An isoleucine lay in the middle of a hydrophobic helical face on the target, a baseplate assembly protein from Gammaproteobacteria. That face and a neighbouring strand formed the site for a designed nanobody.

Target sequence: MHGVDRYSGRVLDDVEHVKQSIKDILTTPIGTRVQLRAYGSRLFEYIDKPMNNENVIQIILASAEAIDTWEPRVKLTRVLPTVSDSGRLNIDVEFTYQPNGKPAQLRGVML

Starting nanobody: EVQLAESGGGLVEPGGSLRLSCAASGRGVRILAMGWGRQAPGKQRELVATILEDGSSKYVDSVKGRFTISRDNAKNTVYLQMNSLKPEDTAVYYCNAIIQDSSGTFALSWGQGTQVTVSS

In silico complex, binder last:
Amino acid sequence: MHGVDRYSGRVLDDVEHVKQSIKDILTTPIGTRVQLRAYGSRLFEYIDKPMNNENVIQIILASAEAIDTWEPRVKLTRVLPTVSDSGRLNIDVEFTYQPNGKPAQLRGVML
Amino acid sequence: EVQLAESGGGLVEPGGSLRLSCAASGRGVRILAMGWGRQAPGKQRELVATILEDGSSKYVDSVKGRFTISRDNAKNTVYLQMNSLKPEDTAVYYCNAIIQDSSGTFALSWGQGTQVTVSS
Repeated sequence: MHGVDRYSGRVLDDVEHVKQSIKDILTTPIGTRVQLRAYGSRLFEYIDKPMNNENVIQIILASAEAIDTWEPRVKLTRVLPTVSDSGRLNIDVEFTYQPNGKPAQLRGVML
Repeated sequence: EVQLAESGGGLVEPGGSLRLSCAASGRGVRILAMGWGRQAPGKQRELVATILEDGSSKYVDSVKGRFTISRDNAKNTVYLQMNSLKPEDTAVYYCNAIIQDSSGTFALSWGQGTQVTVSS
């Protein structure tokens, strides 16, 4: 199954289509997709908050919940939040791509 | 690097109880939170319960009043007491931990899972 990268128009392979899906899930605030209002993540609630232990826990849980709910081709194994040089929330994820059983990762999901 | 070892799964009749345990171990890590998720047949994994270092806890609505999460901080062990079990609780239950490693990096890690089956 091949998708089209919405930013470049290039054909994506199956793993790259899944990475695009994960990025879309994490960066879409819940309630903003007209025909699927539960879609997305709660990460929007934390983007301007300090990276203390309490907020990190919530960021990680929100990321895991969103990906586990909306991307069935992925078995999530790790979620790694950081703050970019510009002060923006960055999420890296590690997962198993279930159709082939191989590990994969997506870096640099900026909110 | 944290290792999570789950135990306590099994077969139980509806209305029955089970207690799951998960021990966390690892050098150079601080465990900020532990919890449980579950994956039922044909469904996506959902978070079930989370407990923080101070003992405060949160649950998914479907298990409130039936499941209790607790933590032994000295042993880095989390427990899930599951009462009044229903067939829809049938799932693989995965332990998770939110850690901070020696470099200060935060991560979520999952265990291997333990099967819980609720059936007549």

Every structure and outcome here was computed, and none was measured in a laboratory. Numbering runs sequentially along each chain, without an antibody scheme.

At the start, the binder's CDR3 covered that isoleucine, target Ile60, while framework Arg45 formed a salt bridge with target Asp68. Each candidate was built on the best design so far, and only improvements were carried forward.

## Candidate 1: L108Y

Leu108 in CDR3 touched target Ile60 and shared a backbone hydrogen bond with target Val79. With L108Y in place, the binder was predicted to underperform the starting design. Tyrosine reached target Ile60, Ala64 and Val79, but the backbone bond disappeared, as did a hydrogen bond from binder Tyr94 to target Lys75. The ring may have pushed the backbones apart.

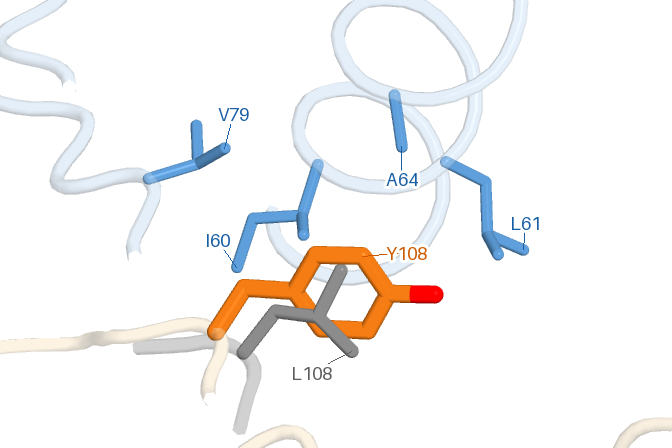
L108Y near target Ile60, Ala64 and Val79, with the old side chain gray, the new one orange and target residues blue. Throughout, dashed lines are the polar contacts of just the one model drawn; the text follows the consensus of the predictions, so the two can differ.

## Candidate 2: L52Y

Leu52 in CDR2 rested against target Ile57. When L52Y was introduced, the computed verdict was essentially no change. Tyrosine kept the same partner, apparently finding no use for its extra bulk.

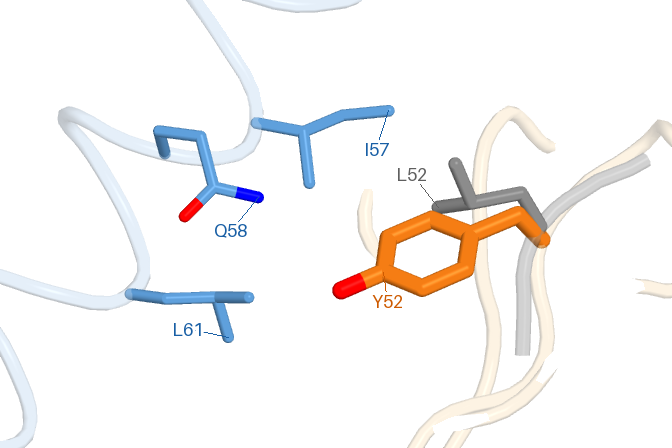
L52Y beside target Ile57, Gln58 and Leu61.

## Candidate 3: T50L

Thr50 in CDR2 only grazed target Leu61. Predicted affinity after T50L was about the same. Leucine also just brushed that residue, so its greater hydrophobicity probably went unused.

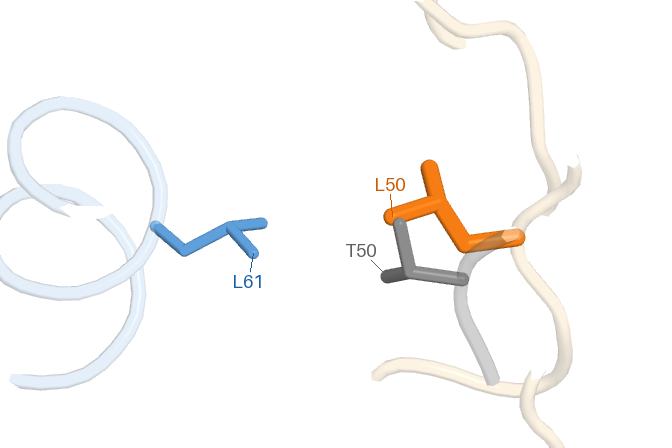
T50L beside target Leu61.

## Candidate 4: T50W

T50W put a much larger side chain at the same marginal contact with target Leu61. It hurt predicted binding. Tryptophan did pack against that leucine, so the contacts left the decline unexplained.

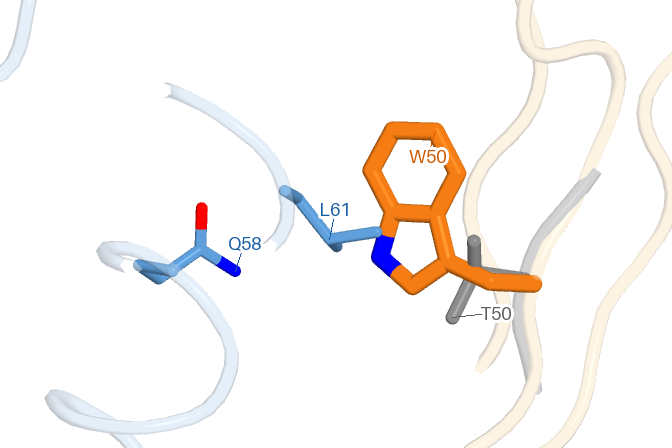
T50W with target Gln58 and Leu61.

## Candidate 5: Q100Y/L108W

In CDR3, Gln100 skimmed target Asn53, and Leu108 held target Ile60 and Val79. With Q100Y/L108W in place, the binder was predicted to fall far below the best design so far. No reliable binding geometry emerged. Crowding at position 108 was plausible, although neither replacement was tested alone.

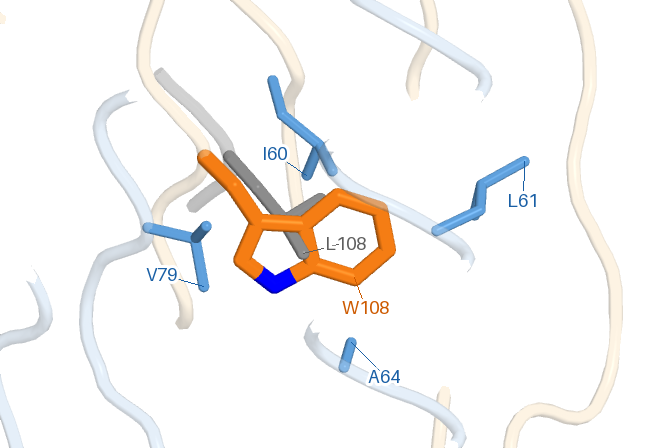
L108W among target Ile60, Leu61, Ala64 and Val79.

## Candidate 6: T50W/L108H

Binder Thr50 lay near target Leu61, and binder Leu108 against target Ile60. On introducing T50W/L108H, the computed verdict was severe impairment. The nanobody could not be placed with confidence. T50W alone had done less harm, suggesting that the polar histidine ring added to the damage.

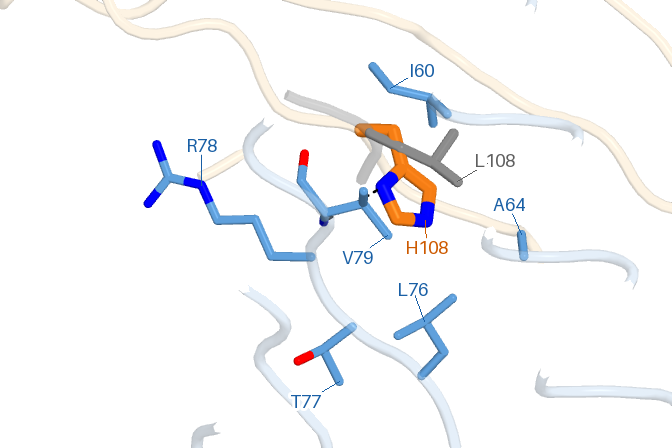
L108H near target Ile60, Ala64 and Val79.

## Candidate 7: A107L

Ala107 in CDR3 touched Leu80 on the target strand. Modelled affinity after A107L was roughly unchanged. Leucine reached target Arg78 as well, but this added contact seemed to be worth little.

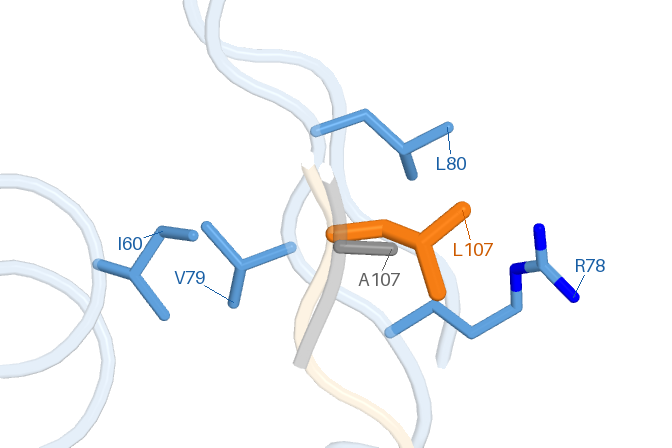
A107L alongside target Arg78, Val79 and Leu80.

## Candidate 8: I98L/Q100N

I98L/Q100N altered two CDR3 residues: Ile98, which nestled against target Ile57, Ile60 and Leu61, and Gln100, which brushed target Asn53. The pair greatly hurt predicted binding and left the complex uncertain. Isoleucine's particular branching may have mattered, but the two effects could not be separated.

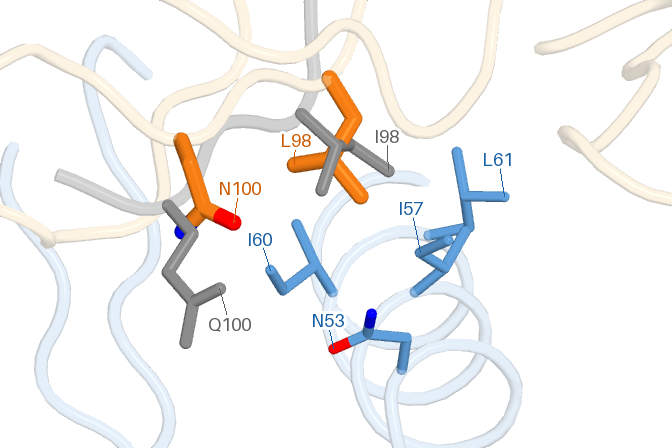
I98L/Q100N with target Asn53, Ile57, Ile60 and Leu61.

## Candidate 9: I98K/A107W

Binder Ile98 covered the hydrophobic helix, and binder Ala107 met target Leu80. With I98K/A107W in place, the binder was predicted to trail the best design so far by a wide margin. Lysine kept only target Leu61, and tryptophan lay against target Arg78. The framework lost its salt bridge to target Asp68 and its hold on target Lys75. A charge on the nonpolar patch was a likely cause, though tryptophan could have contributed.

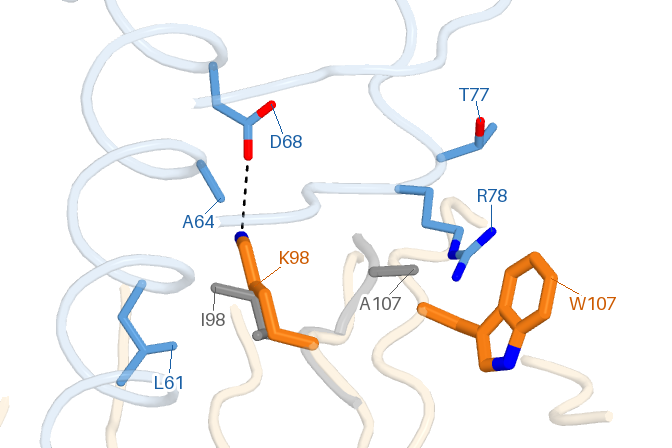
I98K/A107W near target Leu61, Asp68 and Arg78, with the old binder superimposed on the new pose.

## Candidate 10: F106L

Phe106 in CDR3 leaned on target Val56. When F106L was introduced, the computed verdict was improvement, and the replacement was kept. Leucine touched both Asn53 and Val56 of the target. Binder Gln100 gained a hydrogen bond to target Asn53, and binder Ala107 reached target Arg78, suggesting that the loop had settled more closely.

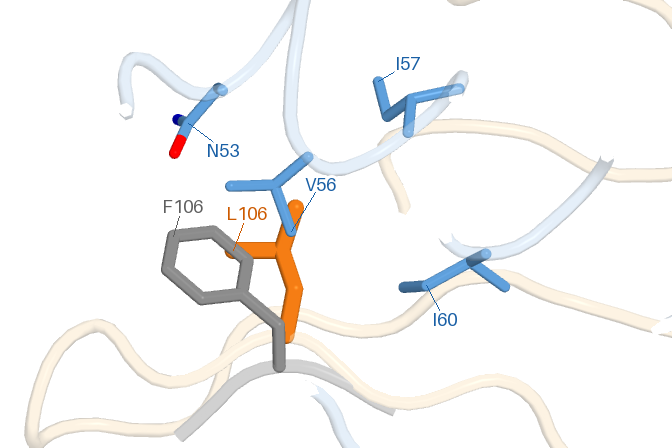
F106L beside target Asn53, Val56 and Ile57.

## Candidate 11: L52Y/L108F

Binder Leu52 now scarcely met target Ile57, while binder Leu108 contacted target Ile60 and Val79. Predicted affinity after L52Y/L108F was sharply reduced, and no dependable pose was found. Since L52Y had earlier been neutral, suspicion fell on the ring at position 108.

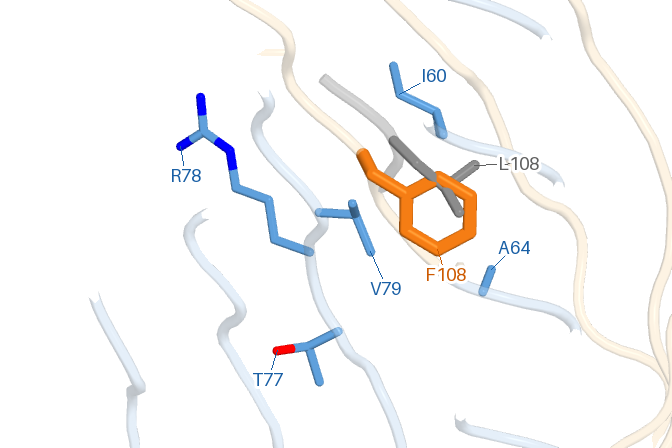
L108F near target Ile60, Ala64 and Val79, with the variant superimposed on the earlier design's pose.

## Candidate 12: I98M/L108W

I98M/L108W changed both binder residues that pressed on target Ile60. It badly hurt modelled binding, leaving no trustworthy contacts to inspect. The replacements may have disrupted a close fit around the helix.

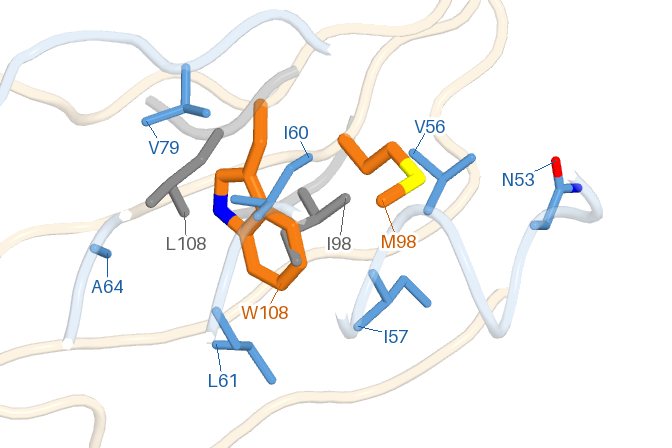
I98M/L108W facing target Ile57, Ile60, Leu61 and Val79.

## Candidate 13: L106W/S109R

In CDR3, Leu106 touched target Asn53 and Val56, and Ser109 grazed target Thr77 and Arg78. With L106W/S109R in place, the binder was predicted to underperform the best design so far. Tryptophan met target Met51, Val56 and Pro81 and hydrogen-bonded to target Asn53, while arginine lay against target Arg78. Binder Gln100 lost its bond to target Asn53, which perhaps offset these gains.

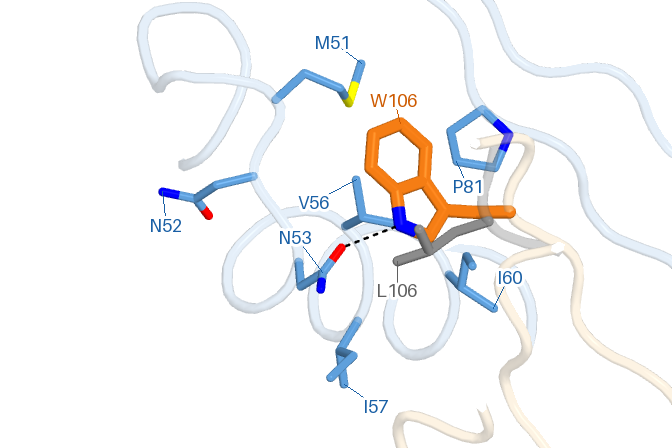
L106W among target Met51, Asn53, Val56 and Pro81.

## Candidate 14: L108M

Binder Leu108 still sat against target Ile60 and Val79. On introducing L108M, the computed verdict was stronger binding, so it joined F106L. Methionine preserved the backbone bond to target Val79 and touched target Ile60 and Leu61. Framework Trp110 gained contacts with target Ala64, Arg78 and Val79. A flexible, unbranched chain probably fitted the helix while leaving room for that tryptophan.

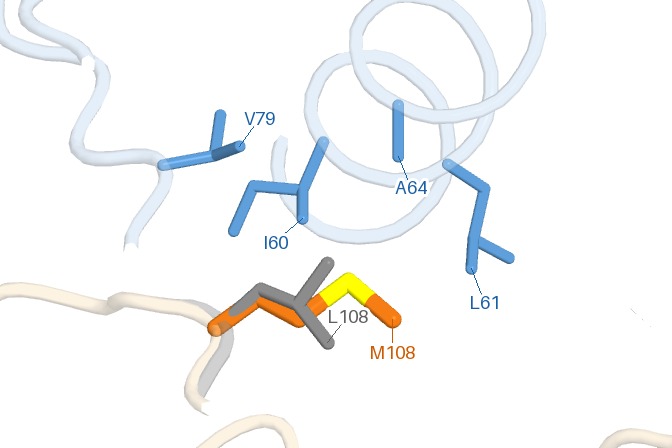
L108M with target Ile60, Leu61, Ala64 and Val79.

## Candidate 15: I98W/M108V

Binder Ile98 and Met108 shared target Ile60 and Leu61. Expected affinity after I98W/M108V was much reduced, and the binder's placement became uncertain. Enlarging one side chain while shortening the other presumably spoiled their joint fit.

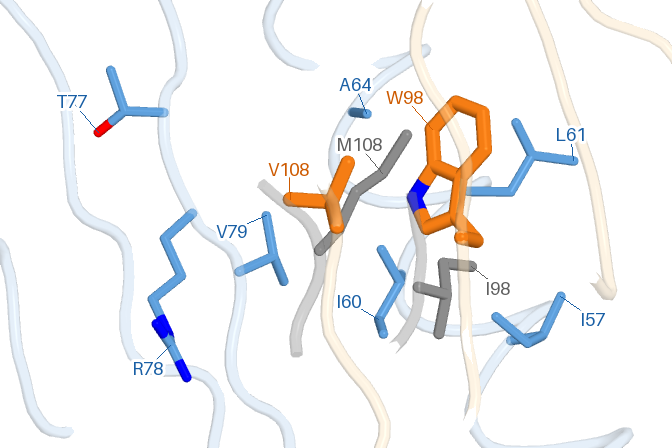
I98W/M108V near target Ile57, Ile60, Leu61 and Val79.

## Candidate 16: I98L/L106G

I98L/L106G involved binder Ile98, on the hydrophobic patch, and binder Leu106, against target Asn53 and Val56. It severely weakened predicted binding and gave no credible pose. Glycine may have loosened the loop, although I98L had also appeared in an earlier large decline.

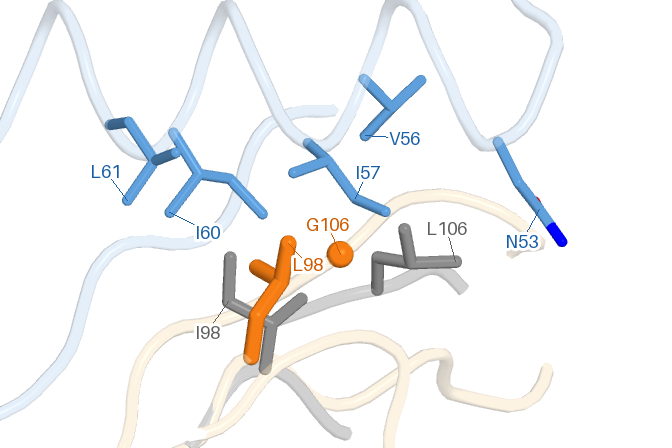
I98L/L106G near target Asn53, Val56 and Ile60, with the variant overlaid on the earlier design's pose.

## Candidate 17: L106Q

Binder Leu106 again began against target Asn53 and Val56. With L106Q in place, the binder was predicted to fall short of the best design so far. Glutamine retained target Val56 and hydrogen-bonded to target Asn53. However, binder Gln100 lost its own bond to that asparagine, and framework Gln44 lost one to the backbone of target Asp68, possibly a poor exchange.

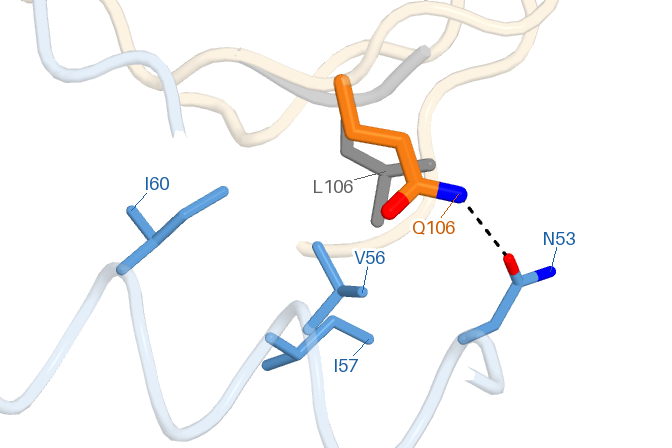
L106Q beside target Asn53 and Val56.

## Candidate 18: A33L/L106Y

Ala33 in CDR1 had no consistent target contact, while binder Leu106 touched target Asn53 and Val56. When A33L/L106Y was introduced, the computed verdict was improvement, and both replacements were kept. The new leucine brushed target Ile57 and Leu61. Tyrosine contacted target Asn53, Val56 and Pro81, taking over the hydrogen bond to the asparagine from binder Gln100. Binder Trp110 gained a backbone bond with target Thr77. Broader coverage may have helped, but neither replacement could be credited alone.

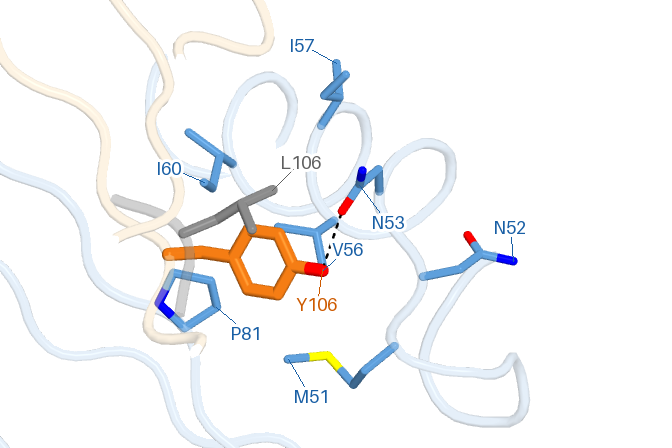
L106Y among target Asn53, Val56 and Pro81.

## Candidate 19: Y106N/A107Y

Binder Tyr106 spanned target Asn53, Val56 and Pro81, and binder Ala107 touched target Leu80. Predicted affinity after Y106N/A107Y was improved, and the pair was retained. Asparagine kept only target Val56, while the new tyrosine lay across target Arg78 and Leu80. Binder Gln100 regained its bond to target Asn53, and binder Trp110 lost its bond to target Thr77. Packing along the strand may have outweighed the losses, though the replacements were not tested separately.

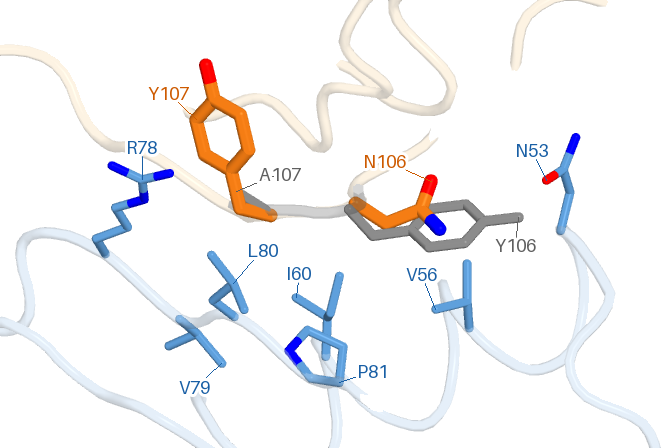
Y106N/A107Y with target Asn53, Val56, Arg78 and Leu80.

## What the predictions favored

Candidate 19 was the best overall. It differed from the start by A33L/F106N/A107Y/L108M and was predicted to bind far better, with a confidently modelled interface.

Final nanobody: EVQLAESGGGLVEPGGSLRLSCAASGRGVRILLMGWGRQAPGKQRELVATILEDGSSKYVDSVKGRFTISRDNAKNTVYLQMNSLKPEDTAVYYCNAIIQDSSGTNYMSWGQGTQVTVSS

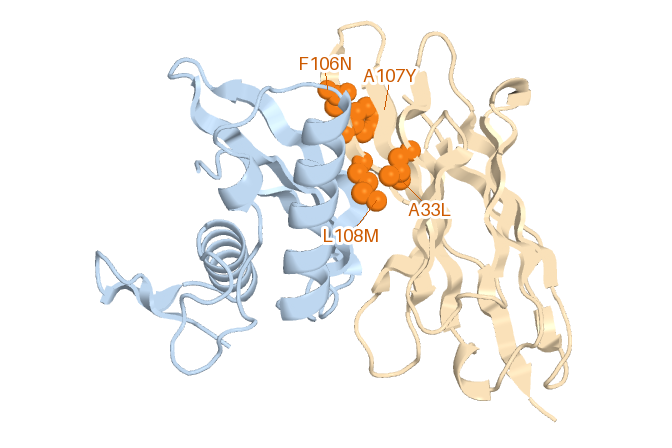
The whole final complex, with the target pale blue, the binder pale orange and side chains that differ from the start as orange spheres.

The predictions favored a closely fitted, nonaromatic core against target Ile57, Ile60 and Leu61. This meant isoleucine at binder position 98 and methionine, ahead of leucine, at 108, with the backbone bond to target Val79 intact. In the framework, Arg45 paired with target Asp68, Tyr94 hydrogen-bonded to target Lys75, Gln44 reached the end of the helix, and Trp110 covered the strand.

The surrounding positions allowed more variety. The best combination placed tyrosine at binder position 107 over target Arg78 and Leu80, with asparagine at 106 and Gln100 hydrogen-bonded to target Asn53. Position 106 followed no simple rule of size or polarity, and replacements at 50 and 52 brought no gain.

The predictions argued against tryptophan at binder position 50, rings at 108 and any replacement tried for Ile98, although that residue was only ever changed alongside another.